Mutating a minibinder against an Rrf2 family regulator

The target was an Rrf2 family transcriptional regulator from an Actinomycetota bacterium.

Target sequence: MTYPLGVWQAMLACAYIADKARVGDEDFISTARLAADLGLPTPSAAALLRRLTAAGLIDTREGARGGVRLAREPGAITLDDIVGAMQQARPLFATDHRIEVSGPTPARRQKQLRAALGSAEEALHEALREVTLADLAT

Starting binder sequence: EKFDKSKLIYESDDYFLFKKEGDVSLAIDIDLAGKDKGVYVYIDKDEKLYELNLLDKNREEKFQKIKDSISLSKEYIDIIEYFMEKVQ

A model of the two together, with the target as the first chain:
Amino acid sequence: MTYPLGVWQAMLACAYIADKARVGDEDFISTARLAADLGLPTPSAAALLRRLTAAGLIDTREGARGGVRLAREPGAITLDDIVGAMQQARPLFATDHRIEVSGPTPARRQKQLRAALGSAEEALHEALREVTLADLAT
Amino acid sequence: EKFDKSKLIYESDDYFLFKKEGDVSLAIDIDLAGKDKGVYVYIDKDEKLYELNLLDKNREEKFQKIKDSISLSKEYIDIIEYFMEKVQ
Repeated sequence: MTYPLGVWQAMLACAYIADKARVGDEDFISTARLAADLGLPTPSAAALLRRLTAAGLIDTREGARGGVRLAREPGAITLDDIVGAMQQARPLFATDHRIEVSGPTPARRQKQLRAALGSAEEALHEALREVTLADLAT
Repeated sequence: EKFDKSKLIYESDDYFLFKKEGDVSLAIDIDLAGKDKGVYVYIDKDEKLYELNLLDKNREEKFQKIKDSISLSKEYIDIIEYFMEKVQ
């Protein structure tokens, strides 16, 4: 279980929307245009945009003048927010493989490994929280 | 798996993108941990997007309306029905 390509694509989509809001001043950007400009299949763009909407990172509007826009200021959206929208509670490392062993040493080793991976994943989230969409748009 | 996996272009744990058929494309996004839980079917035809959540009570009626509106291949129908059966 690694972060899938959809996380990268969602980050690109959010940066695209932020950039269009800043330079083009379009209120809403159509899904078809976003997909075309980013080279994404339209259903892929729709799926990631729905997850971003559900997480409160973008607003959507239906209809001929509809599409998407940021729901928050670019400086209030971190890359970690985007990871959370796409992965939700799913961890970077799958560690639920159980090994049936006797004695405390193998159990202690598994606990130590899980703690190490948990610390590494938290460090990743901390790093991504330091980068906002506003940081990228400049 | 009861659908032809050779039709997949991309697959992750919860996302399936299928080979385009003419002017129609299909993706399935499984989102069971979020606020808006669903098994989302996305169908694009000529830049018109259709969305169907297979967890909705009226999913069969919505799917029929999509089939009435656009011509879906048997392969796409079989894929969507496979996921619809799995969520029962």

Nothing was measured at the bench: all structures and changes in binding were computed.

1. The first round, Y42I/D44T on the binder, left predicted affinity about the same. On strand 4, binder Y42 had covered target P43, A46 and A47 and hydrogen-bonded to target R50. Isoleucine kept only the P43 and A47 contacts, while binder T44 lay against target T42 and P43 as the aspartate had. New contacts with the target's N-terminus may have offset the losses. Neither mutation was kept.

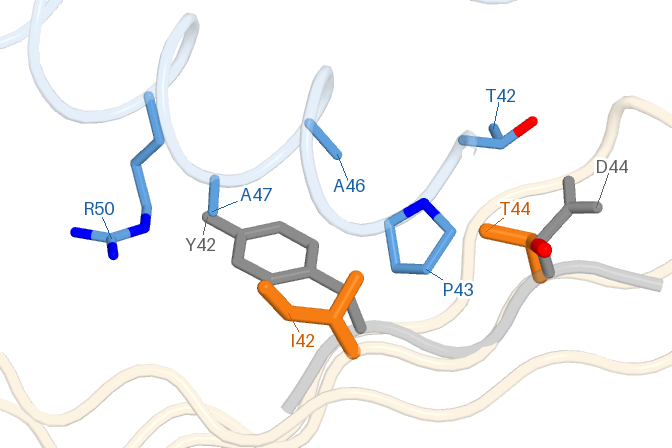
Y42I/D44T beside target T42, P43, A46, A47 and R50, with old side chains gray, new ones orange and target residues blue. Dashes in these pictures mark polar contacts in a single prediction; the description keeps to bonds found in a majority of the models.

2. A33G/Y42V was expected to reduce affinity and was dropped. Binder loop residue 33 traded packing against target Q88 for a backbone hydrogen bond to it. Of the tyrosine's former partners, valine reached only target P43. It may have been too short to cover target A47, as isoleucine had, though the glycine's flexibility could also have contributed.

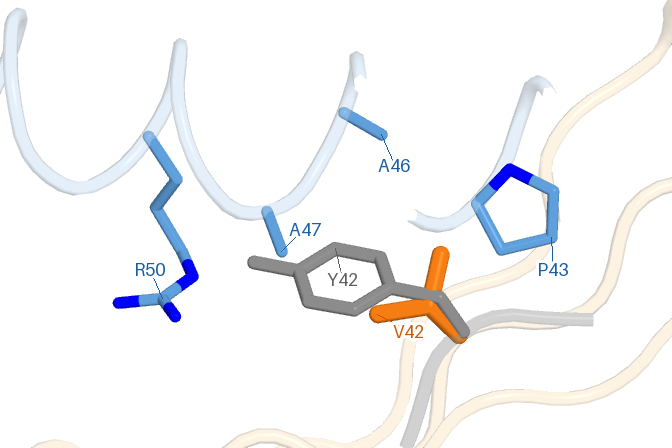
Y42V with target P43, A46, A47 and R50.

3. With I30D/D31N, on strand 3, the binder was predicted to bind far more weakly. Binder D30 formed a salt bridge with target R51 in place of a backbone hydrogen bond. Binder N31 still hydrogen-bonded to target Q88 but lost the salt bridge to target R50 and the packing against R51. The binder also shifted, breaking the hydrogen bonds from its Y15 to target S44, so the cost may have come from the wider rearrangement. The starting design stayed.

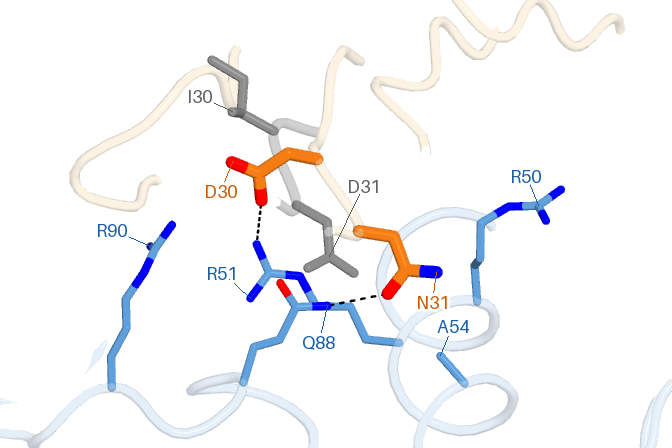
I30D/D31N near target R50, R51, A54, Q88 and R90.

4. L26I/G34A made no appreciable difference to predicted binding and was not retained. Binder residue 26 only grazed target P43 as either isomer. Binder A34 rested against target Q88 where glycine had made a backbone hydrogen bond, apparently an even trade.

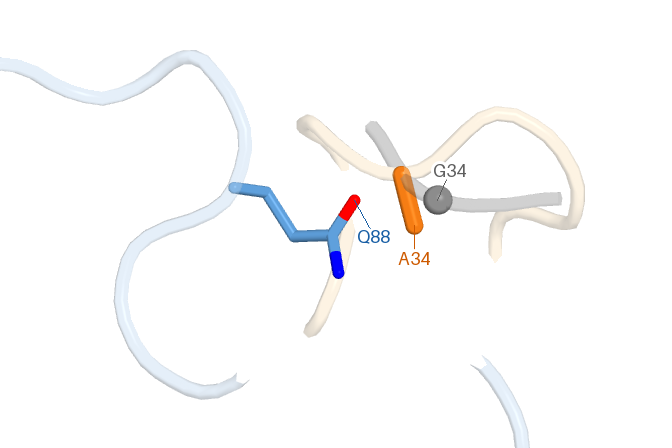
G34A next to target Q88.

5. Expected affinity also held steady with L17S/D44N. On binder strand 2, serine gave up the leucine's nonpolar contact with target P41 and hydrogen-bonded to target S44 instead. Binder N44 still lay against target T42 and P43, suggesting, as in round 1, that this position did not need a charge. The starting design remained the best so far.

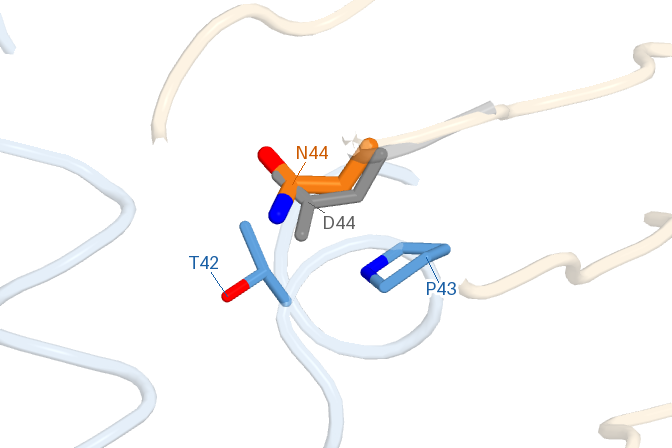
D44N with target T42 and P43.

6. The L26A/A27S variant was predicted to bind more tightly and became the best design so far. Binder residue 26 stayed at the fringe of the interface. Binder S27 preserved the alanine's packing against target P43 and added a hydrogen bond to its backbone, while hydrogen bonds from binder Y15 to the target S44 backbone and from binder Y42 to target R50 disappeared. A small hydroxyl plausibly suited this close approach, but its effect was not separated from that of L26A.

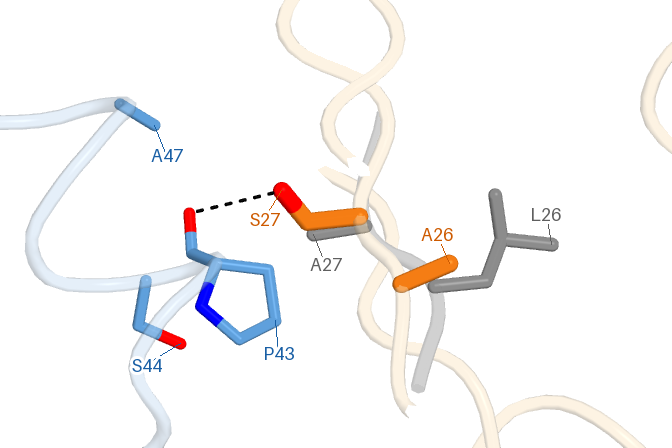
L26A/A27S alongside target P43, S44 and A47.

7. S27Y/Y40I was expected to reduce affinity sharply and was discarded. The binder could no longer be placed reliably on the target, so there were no new contacts to read. Tyrosine may have been too bulky where serine had fitted against target P43, and isoleucine may have replaced binder Y40 poorly against target R50.

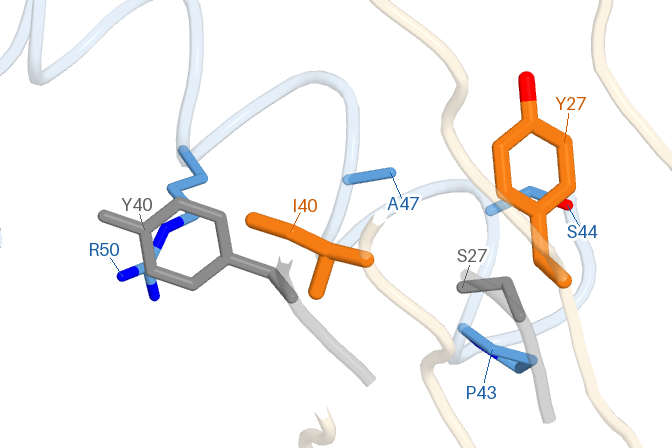
S27Y/Y40I with target P43, S44, A47 and R50.

8. Much weaker binding was also predicted for A26L/Y40D, which was rejected. No trustworthy bound arrangement emerged. Leucine 26 had been tolerated in the starting binder, making Y40D the likelier cause. Despite its complementary charge, a short aspartate probably could not supply the broad surface that tyrosine had offered target R50.

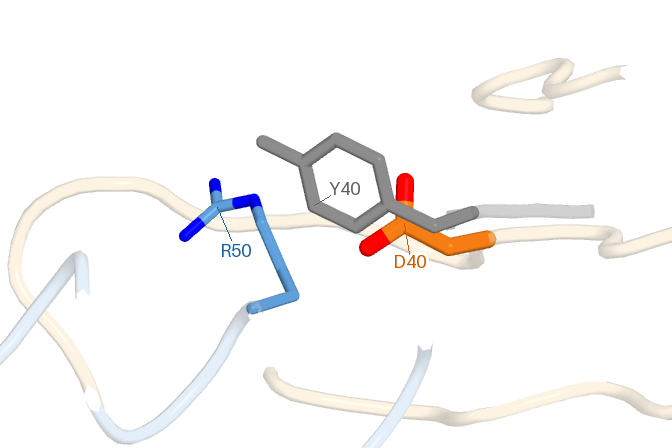
Y40D and target R50.

9. Y10W/D31H was predicted to bind more weakly than the best design so far and was set aside. On strand 1, binder Y10 had only brushed target M1, whereas tryptophan lay against target P4 and L5. Binder H31 contacted target R50 and R51 and kept the hydrogen bond to target Q88, but lost the R50 salt bridge. Both side chains grew, and the bulk may have fitted poorly, although the contacts gave no clear explanation.

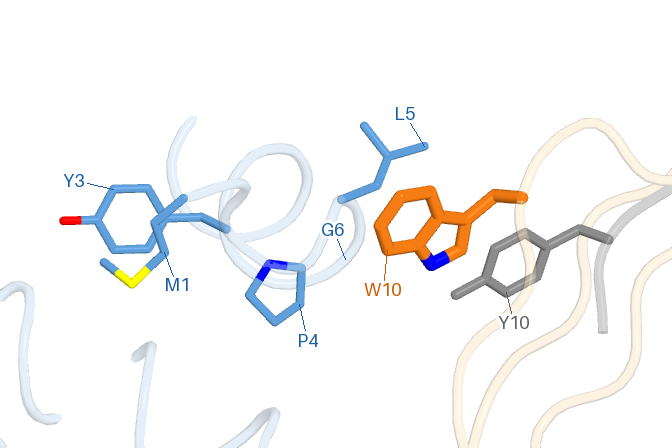
Y10W beside target M1, Y3, P4, L5 and G6.

10. For L17H/D31N, the prediction was a large loss of affinity, and the pair was not kept. How the binder sat became uncertain. Histidine put a polar ring where binder L17 had met target P41, and asparagine removed a charge facing target R50. D31N had also featured in the steep drop of round 3, but neither round tested it alone.

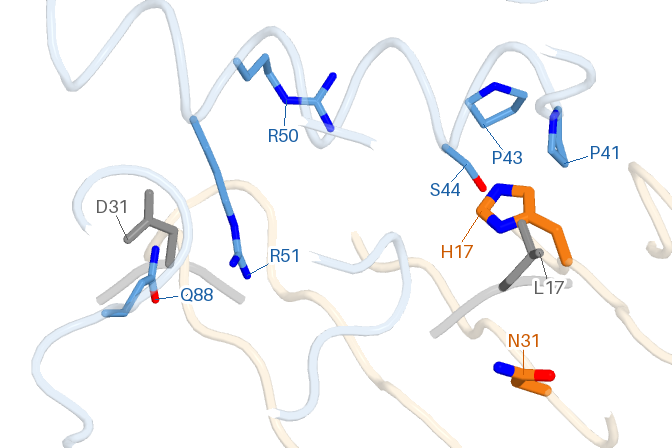
L17H/D31N with target P41, P43, S44, R50, R51 and Q88.

11. D29Q/Y40R was expected to leave affinity roughly unchanged and was not adopted. Binder Q29 lost the salt bridges to target R50 and R51 but hydrogen-bonded to the backbone of target A47. Binder R40 still lay along target R50 despite their like charges, suggesting that reach mattered more than charge there. New salt bridges, from binder D31 to target R51 and binder D36 to target R50, may have compensated.

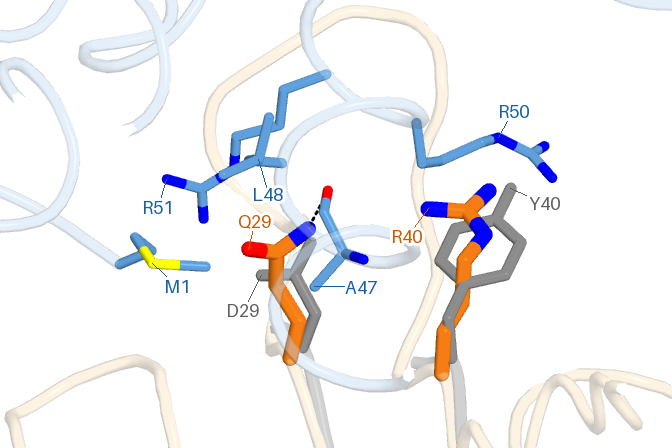
D29Q/Y40R near target M1, A47, L48, R50 and R51.

12. Y15F/D31S was expected to enhance affinity, and both mutations were carried forward. Lacking the hydroxyl, binder F15 lost its hydrogen bond to target S44 but packed against both S44 and A47. Binder S31 let go of target R50 and kept the hydrogen bond to target Q88. The backbone of binder I30 switched from target R51 to Q88, and that of binder D14 picked up R51. Better nonpolar packing or a smaller residue 31 could explain the gain; either way, the salt bridge from binder position 31 appeared dispensable.

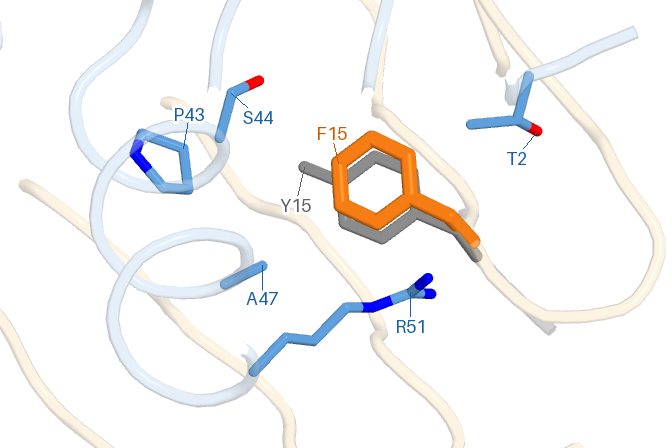
Y15F with target T2, P43, S44, A47 and R51.

13. Adding D44Y/V87A gave a binder predicted to bind more tightly still, making it the best design so far. Binder Y44 contacted target T42, as the aspartate had, and residue 87, in the binder's second helix, had no lasting target contact before or after. An aromatic ring might cover the threonine better, but the contacts did not reveal the source of the gain.

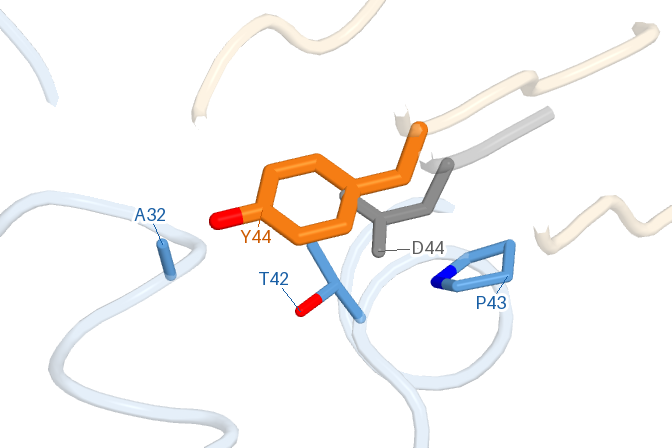
D44Y beside target A32, T42 and P43.

14. D14S/F15W was predicted to bind far more weakly and was dropped. Binder D14 had formed salt bridges with target R51 and R90 and a hydrogen bond to target Q88; serine managed only hydrogen bonds to the arginines. Binder W15 kept target S44 and A47, left L5, and reached G6 and L48, while binder I30 lost its backbone bond to target Q88. Lost charge pairing, crowding by the larger ring, or both could have been responsible.

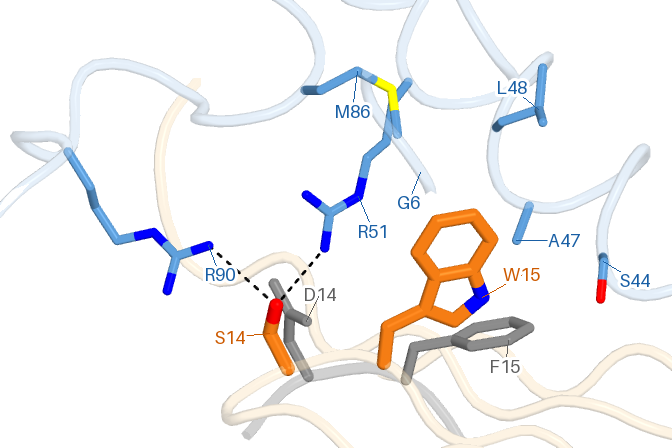
D14S/F15W among target G6, S44, A47, L48, R51 and R90.

15. Predicted affinity hardly moved with I9E/A33S, so neither mutation was kept. Binder I9 had only skimmed target M1 and T2, and binder A33 had lightly touched target Q88. Neither replacement made a persistent contact, consistent with both positions being peripheral.

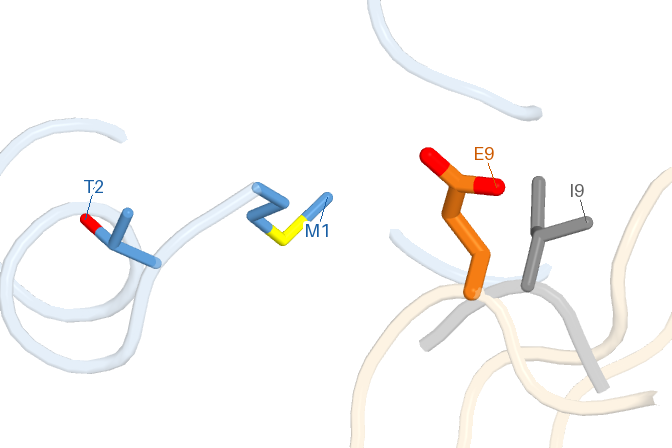
I9E with target M1 and T2.

16. S27A/Y44F was predicted to bind about as tightly as the best design so far, which stayed in place. Binder A27 still rested on target P43 without the hydrogen bond, and binder F44 contacted target P43 as well as T42. Either that bond was worth little or the added ring contact made up for it.

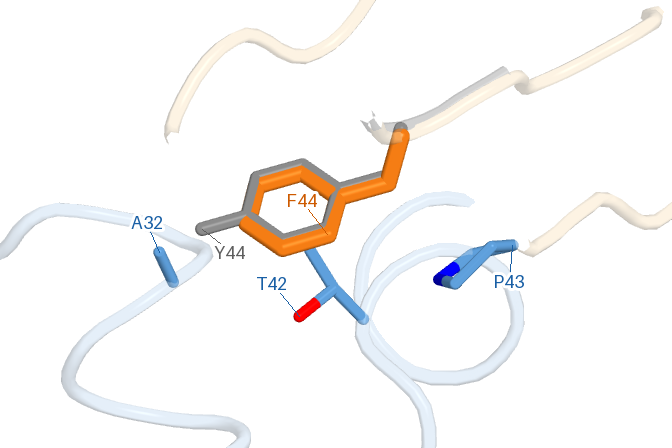
Y44F next to target A32, T42 and P43.

The best design overall came from round 13. It carried Y15F/L26A/A27S/D31S/D44Y/V87A and was predicted to bind far more tightly than the start, with a confidently modelled interface.

Final binder sequence: EKFDKSKLIYESDDFFLFKKEGDVSASIDISLAGKDKGVYVYIYKDEKLYELNLLDKNREEKFQKIKDSISLSKEYIDIIEYFMEKAQ

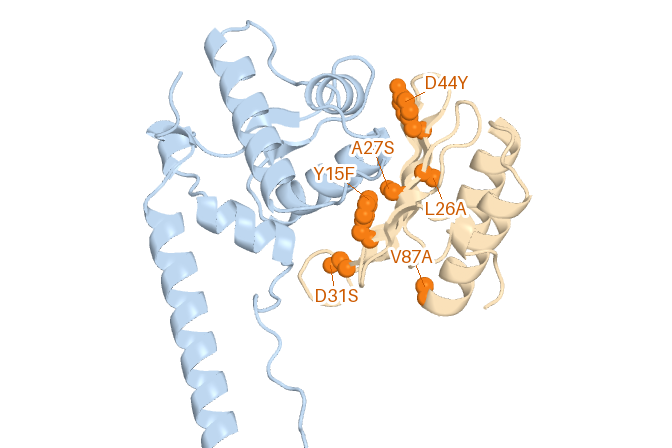
The whole final complex, with the target pale blue, the binder pale orange and side chains that differ from the start as orange spheres.

The predictions favored a binder sheet covering the target from P41 to A47, with phenylalanine at binder position 15, a small serine or alanine at 27, and an aromatic ring at 44. Binder L17, S25, Y42 and L49 completed that surface, though serine at 17 and isoleucine at 42 were tolerated. Around target R50, R51 and R90, they favored aspartate at binder position 14, aspartate or glutamine at 29, a small serine at 31, and a long side chain such as tyrosine at 40.

The binder changes to avoid were those that accompanied weaker predicted binding: serine at 14, tryptophan at 10 or 15, histidine at 17, tyrosine at 27, aspartate at 30, asparagine or histidine at 31, shorter side chains at 40, and valine at 42 with glycine at 33. Because every mutation was tested with a partner, these single-position preferences remained inferences.